The target was a bacterial DUF1844 domain-containing protein, and the sequence used here may represent just one domain of it.

Target sequence: MTEDCPDKKPKLVIDSDWKQQVEREKQQMEEELKRSFERKTDLPPADFMLHCASLGTQALILMGALAHPETGQYVVDLEQARFLIDTIEVLQAKTKGNLTPEEDQSLKNLLGDLKVEWVRALNRPAPAGGK

The site ran across helices and their adjoining loops. One helical stretch of the target offered Leu50, His51, Ala53, Ser54, Thr57 and Gln58, followed by a loop carrying Leu66, Pro69 and Glu70. Another helical stretch contributed Glu102, Glu103, Leu110, Asp113, Glu117 and Arg120.

The starting design was a 70-residue minibinder: ESYYRRLLRSREVRRILRPDLRYTFALASGGPPREEAIERLLDQIEESEDEAVVEAFFRSFEEHIRKWLQ

Predicted starting complex, target first:
Amino acid sequence: MTEDCPDKKPKLVIDSDWKQQVEREKQQMEEELKRSFERKTDLPPADFMLHCASLGTQALILMGALAHPETGQYVVDLEQARFLIDTIEVLQAKTKGNLTPEEDQSLKNLLGDLKVEWVRALNRPAPAGGK
Amino acid sequence: ESYYRRLLRSREVRRILRPDLRYTFALASGGPPREEAIERLLDQIEESEDEAVVEAFFRSFEEHIRKWLQ
């Protein structure tokens, strides 16, 4: 019962020094995170319509409308293509009233074109792959 | 020949689209694609006989392209 009993006296000086040390370590960590997050990238700034365009392009590839750019092969996965189209529709619903008129119209047009292509993909013979 | 198909013949439009397509493939694959893969995608869209494909590709990028050209 030796070490547990001594009141570790709260000293104002110790509390002040401890708080300063913790704050400096926090600031150092925040600066390290900020530097890591500021690394140069070839990627554009995040943008809502860019993200929707990305999903739409992936859906076109999975509908077999475009060959996969890395392999040069056509693939068809209509279940995943439909999921991507549905995801864009969820994003449209969740952003209702918060889009510019230009964004709203572009999103409507994108979805319309993707759905037309999806119906065409249902009627398209499966590609032979990679040819 | 559609308006969007003619845009893909512009080196400036392709230059604008490359970062957007890197973003697309970074999301899908977890890493940046090779530049040759991006150029192959753009060539496919330019050569596609399915105008719905060409239009679907461009509609979501159109506002971005206009901002950079202006």

Every structure and binding outcome described here was predicted, and none was measured. Each mutant was built on the best design so far, the incumbent, and compared with it. The starting design could not be placed on the target with confidence, so its residues had no reliable contacts to compare against.

The first mutant combined Leu27Phe in the binder's second helix with Asp50Asn in a loop. It came out about level in the prediction, and neither substitution was kept. Phe27 lay against target His51, and Asn50 hydrogen-bonded to target Glu117 and Arg120, but these plausible contacts brought no clear overall gain.

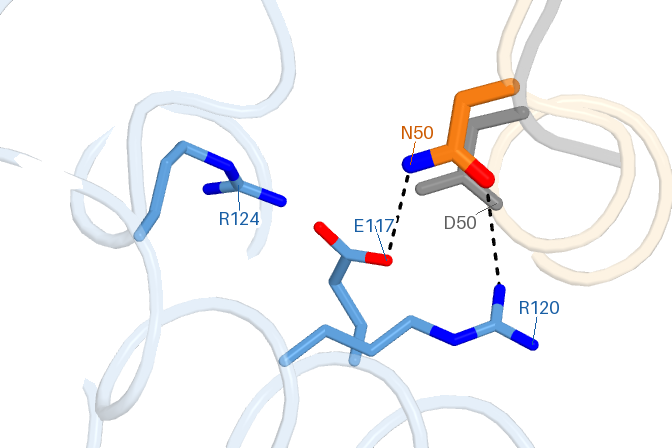
Asp50Asn beside target Glu117, Arg120 and Arg124, with the old side chain in gray, the new one in orange and target residues in blue. Here and below, any dashes link polar atoms that lie close in one sampled model; a bond that most other predictions lack is treated as absent in the text.

Next came Phe25Ser in the second helix and Leu41Arg in the third. The pair was expected to hurt and was dropped. The binder still had no dependable placement, so contacts could not explain the result, though losing two hydrophobic side chains may have weakened its fold.

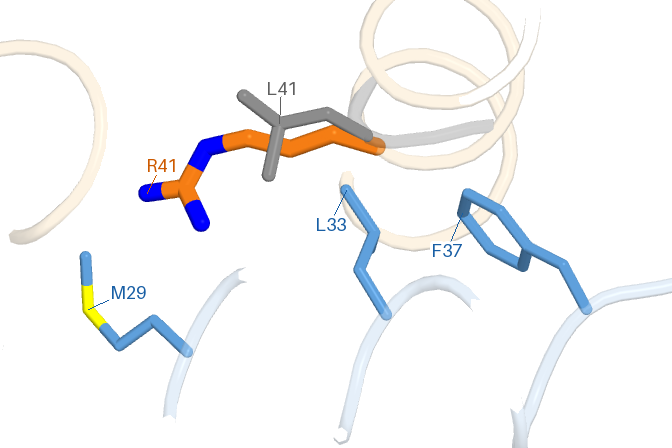
Leu41Arg with target Met29, Leu33 and Phe37, the old binder overlaid on the new pose.

Val53Tyr and Phe61Asn changed the fourth helix, adding an aromatic ring at one position and removing one at the other. This mutant came out behind in the prediction. Its position on the target remained uncertain, and neither substitution could be blamed separately.

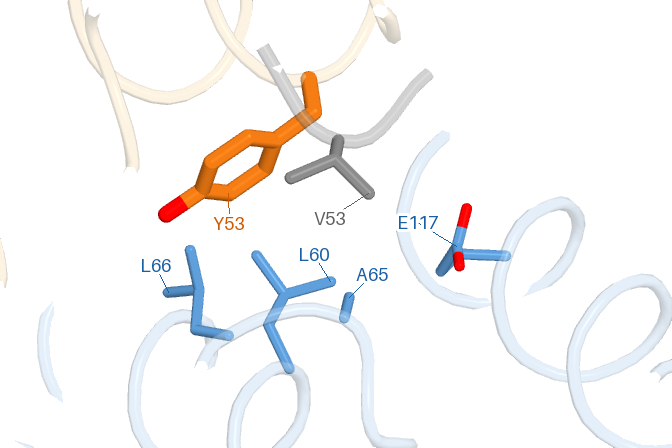
Val53Tyr with target Leu60, Ala65, Leu66 and Glu117.

Arg40Glu and Leu41Glu put neighboring acids in the third helix. The change was computed to be unfavorable, and again no trustworthy binding mode emerged. Extra negative charge might have suited this acid-rich site poorly, but there were no contacts to support that inference.

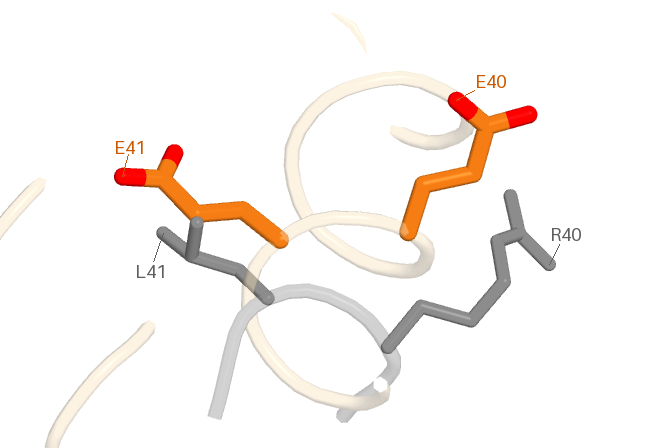
Arg40Glu and Leu41Glu, with the old binder overlaid on the new pose and no target residue near enough to draw.

Gln44Phe exchanged a polar side chain in the third helix for an aromatic one. The prediction hardly moved, and the binder's placement stayed unresolved. The starting design remained the incumbent.

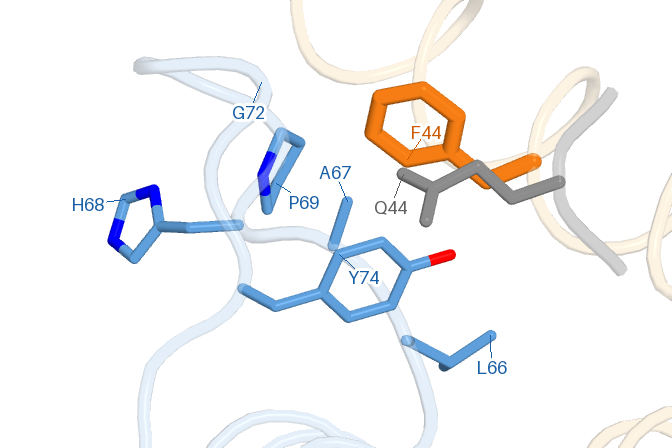
Gln44Phe with target Leu66, Ala67, His68, Pro69 and Tyr74.

Glu55Arg and Glu63Val replaced two acids in the fourth helix, neither with established contacts. Together they came out ahead in the prediction and were carried forward. The binder now had a defined position, with Arg55 forming a salt bridge to target Asp113 and Val63 resting against target Glu102. This helix faced acidic residues, so the original glutamates had probably been repelled. Reversing one charge and removing the other would relieve that, although their separate contributions were not tested.

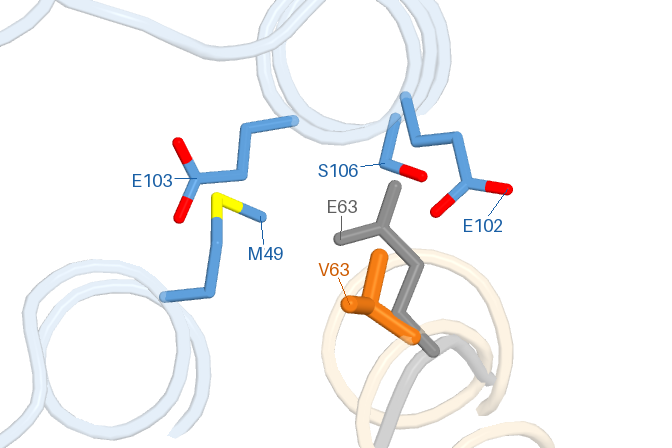
Glu63Val with target Met49, Glu102, Glu103 and Ser106.

The following mutant paired Ile45Val with His64Phe. In the incumbent, Ile45 in the third helix touched target Leu66, while His64 in the fourth lay against target Asp47 and Leu50 and hydrogen-bonded to the aspartate. The pair was computed to be roughly neutral and was not kept. Val45 still reached Leu66, but Phe64 made no consistent contact. Elsewhere, binder Tyr23 gained a hydrogen bond to target His51 while other contacts slipped, so gains and losses may have balanced.

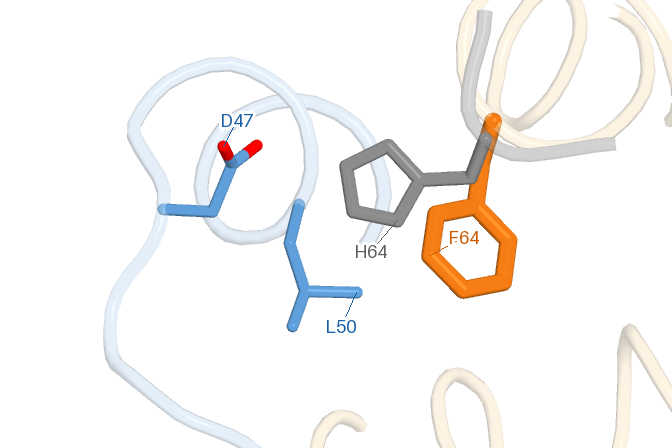
His64Phe beside target Asp47 and Leu50.

Ala28Leu, Arg34Gln and Leu41Lys were tried together. Ala28 in the second helix had sat against target Gln58, the loop residue Arg34 had held target Glu70 through a salt bridge and hydrogen bonds, and Leu41 had grazed target Thr57, Leu66 and Pro69. The combination was expected to hurt. The binder lost its well-defined placement, perhaps through crowding at position 28, removal of the arginine's charge, or a new charge where leucine had been.

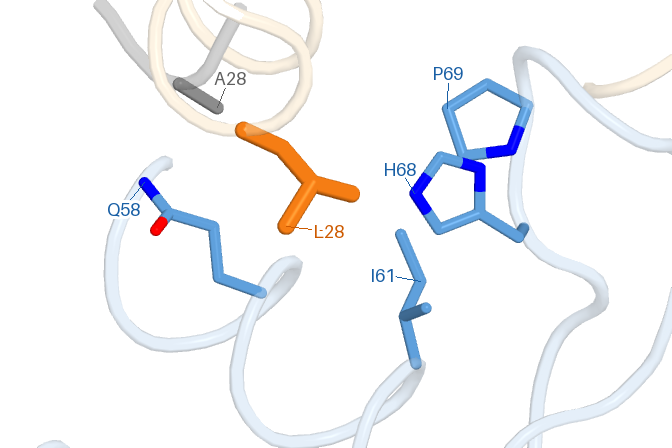
Ala28Leu with target Gln58, Ile61, His68 and Pro69.

Ala37Arg lengthened a third-helix residue that touched target Pro69 and Glu70. It finished about even in the prediction, leaving the incumbent in place. Arg37 preserved that packing and added a salt bridge to Glu70, but binder Arg34 lost its backbone hydrogen bond to the same glutamate. The design may simply have traded one interaction for another.

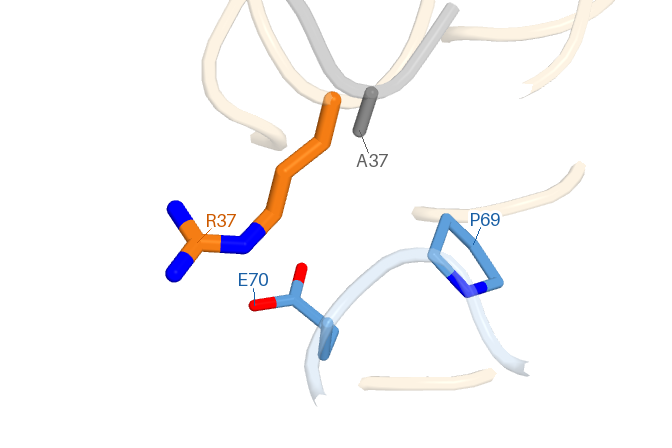
Ala37Arg beside target Pro69 and Glu70.

Ala52Gly and Phe61Tyr both fell in the fourth helix. Ala52 had only brushed target Asp113, Glu117 and Arg120, whereas Phe61 had rested on target Leu50 and Ala53. The pair was computed to be favorable, and this mutant became the incumbent. Gly52 stayed marginal, while Tyr61 retained the ring's packing and added a hydrogen bond to target Thr57. Binder Tyr23 and Thr24 also gained hydrogen bonds, to target His51 and Ser54 respectively. A better match to this polar strip was a plausible cause, though neither substitution was tested alone.

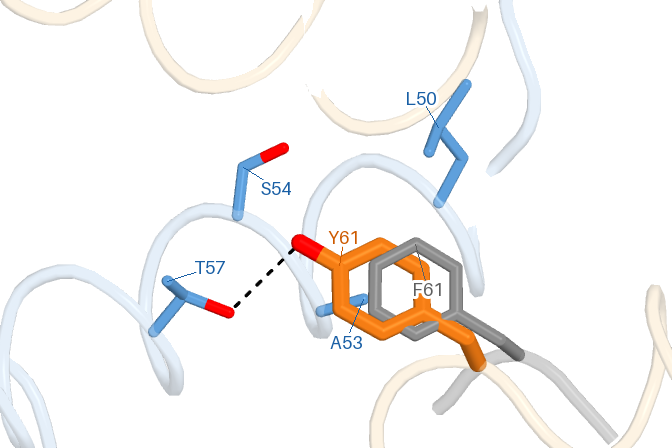
Phe61Tyr with target Leu50, Ala53, Ser54 and Thr57.

Phe25Trp enlarged a second-helix ring that lay on target Pro69. The mutant fell behind in the prediction. Trp25 itself reached further, touching target Ile61, His68, Pro69 and Glu70 and hydrogen-bonding to the glutamate. However, the bonds from binder Tyr23 and Thr24 to target His51 and Ser54 disappeared, suggesting that the larger ring made its contacts at its neighbors' expense.

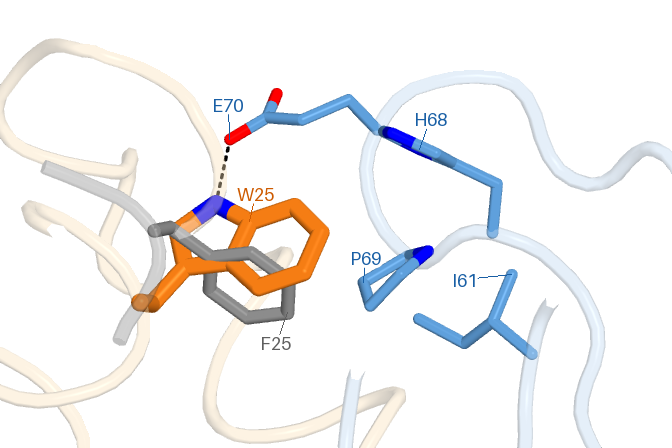
Phe25Trp with target Ile61, His68, Pro69 and Glu70.

Asp20Ala trimmed an acid in the second helix that pressed against target Leu50. This substitution was expected to help and was kept. Ala20 only skimmed Leu50, binder Pro19 lost touch with target Pro44, and binder Tyr23 lost its hydrogen bond to target His51, so the contacts did not explain the gain. Possibly it was costly to hold a charge against leucine, or alanine better supported the helix.

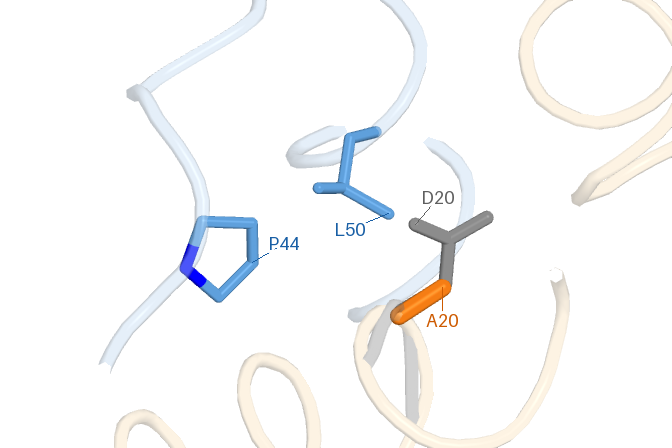
Asp20Ala beside target Pro44 and Leu50.

Pro32Ile altered a binder loop residue with no lasting target contact. It was computed to be strongly unfavorable. Ile32 now touched target Glu70, and the backbone of binder Gly30 hydrogen-bonded to that residue, while binder Arg55 lost its packing against target Asp113. These shifts hardly accounted for so large a setback. Proline restricts the backbone, and it may have held the loop in a shape that positioned the flanking helices.

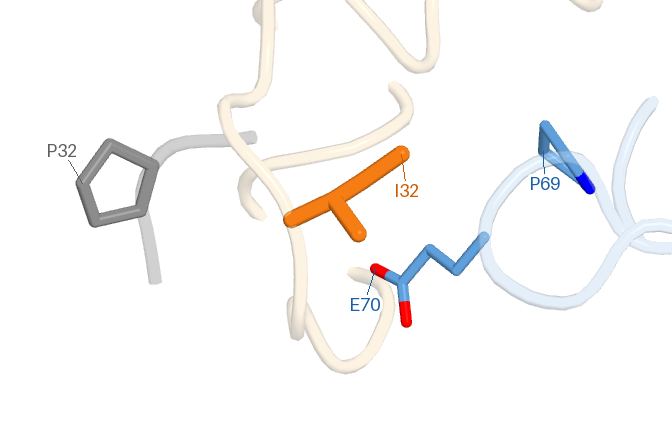
Pro32Ile with target Pro69 and Glu70, the old binder overlaid on the new pose.

In the same loop, Arg34His replaced an arginine that by then made only glancing contact with target Glu70. The change was expected to make little difference and was not adopted. His34 brushed Glu70 too, consistent with a position that contributed little at this stage.

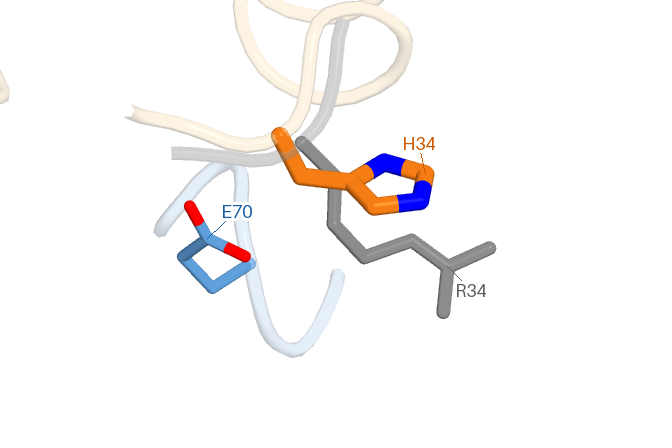
Arg34His beside target Glu70.

Another mutant combined Tyr23His, Ala37Lys and Lys67Ile. Tyr23 in the second helix had nestled among target Pro44, Ala46, Leu50 and His51. Ala37 had touched target Pro69 and Glu70, and Lys67 in the fourth helix had no regular partner. The mutant came out far behind in the prediction. His23 retained only Pro44 and Leu50, Lys37 formed a salt bridge to Glu70 but left Pro69, and Ile67 found no partner either. Because arginine had been tolerated at position 37, the smaller ring at 23 was a reasonable suspect, though it was never isolated.

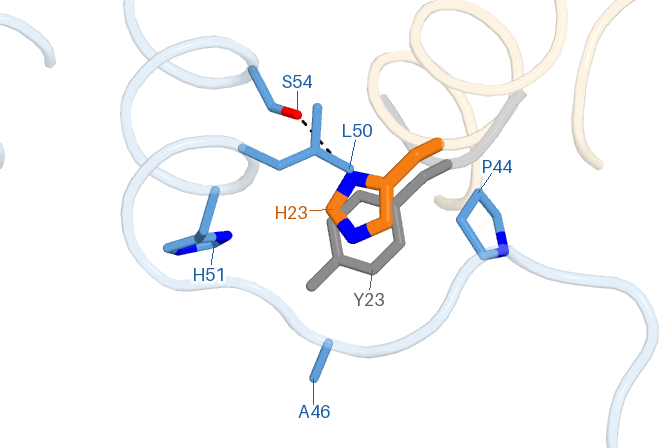
Tyr23His with target Pro44, Ala46, Leu50, His51 and Ser54.

Ser60Gly removed a small fourth-helix side chain that sat against target Ala53. It was computed to be favorable and joined the incumbent. Gly60 made only faint contact with target Met49, Ala53, Ser106 and Leu110. Elsewhere, binder Tyr23 recovered its hydrogen bond to target His51, and binder Ala56 settled against target Asp113. Glycine usually costs a helix some stability, but here the space it freed may have let the surfaces fit together better.

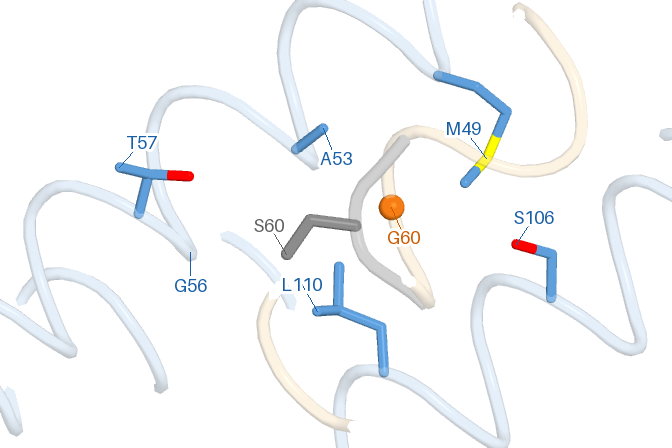
Ser60Gly with target Met49, Ala53, Gly56, Thr57, Ser106 and Leu110.

Thr24Tyr, Asp50Asn and Lys67Arg came as a set. Thr24 in the second helix had touched target Ser54 and Thr57, hydrogen-bonding to the serine. Asp50 had sat near the like charge of target Glu117, and Lys67 had by now formed a salt bridge with target Asp47. The set was expected to help, and all three were kept.

Tyr24 bonded to Ser54 through its backbone, kept the earlier packing, and extended to target Gln58 with both packing and a hydrogen bond. Asn50 replaced a likely repulsion with hydrogen bonds to target Glu117 and Arg120, while Arg67 merely grazed target Glu103. Positions 24 and 50 offered the readiest explanations, but the credit could not be divided. Asp50Asn had made the same bonds in the first mutant without a clear gain, so any benefit probably depended on the rest of the design.

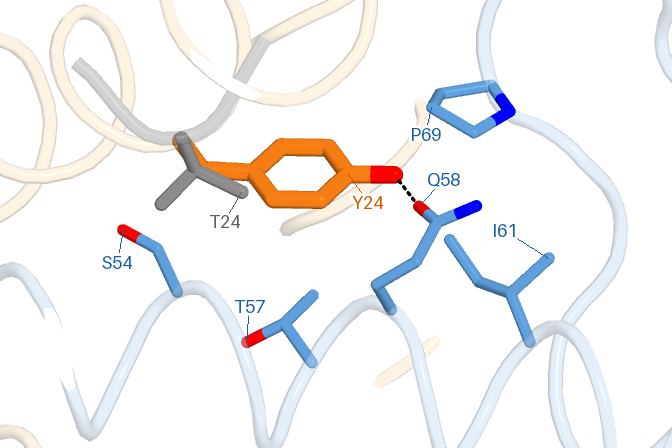
Thr24Tyr with target Ser54, Thr57, Gln58, Ile61 and Pro69.

That mutant was the best design overall. It came out far ahead of the start in the prediction, with a confidently modelled interface, and carried Asp20Ala, Thr24Tyr, Asp50Asn, Ala52Gly, Glu55Arg, Ser60Gly, Phe61Tyr, Glu63Val and Lys67Arg.

Final sequence: ESYYRRLLRSREVRRILRPALRYYFALASGGPPREEAIERLLDQIEESENEGVVRAFFRGYEVHIRRWLQ

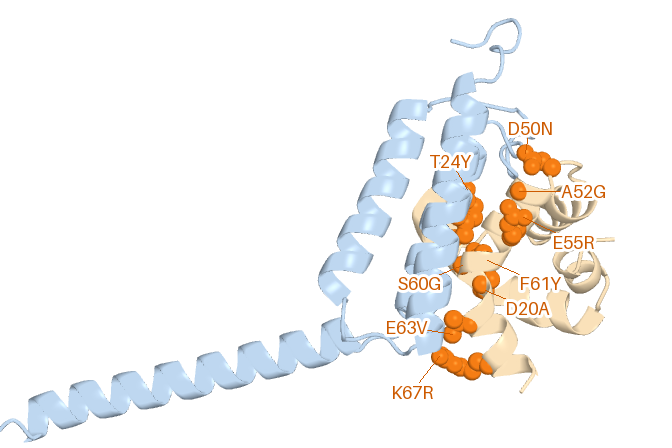
The final complex, with the target in pale blue, the binder in pale orange and side chains that differ from the start as orange spheres.

The predictions favored a binder whose fourth helix complemented the target's acidic face. That meant arginines at binder positions 55 and 59 for target Asp113, another at 66 for target Glu102, and neutral residues in place of acids at 63 (valine) and at loop position 50 (asparagine). Along the target stretch from Leu50 to Gln58, they favored rings able both to pack and to hydrogen-bond, with tyrosines at binder positions 23, 24 and 61, although Tyr61 kept only its packing in the final model. Small residues were preferred nearby, alanine at 20 and glycine at 60. Binder Phe25 covered target Pro69, while binder Ile45 and Val53 supplied hydrophobic contact with target Leu66.

The predictions disfavored tryptophan at binder position 25 and, strongly, isoleucine in place of the loop's Pro32. Less certainly, since these changes came in combinations, they argued against shrinking Tyr23 or putting a charge at 41. Extra bonds to target Glu70 were not enough to put a mutant ahead, so a new contact was best judged by what happened to the rest of the modelled interface.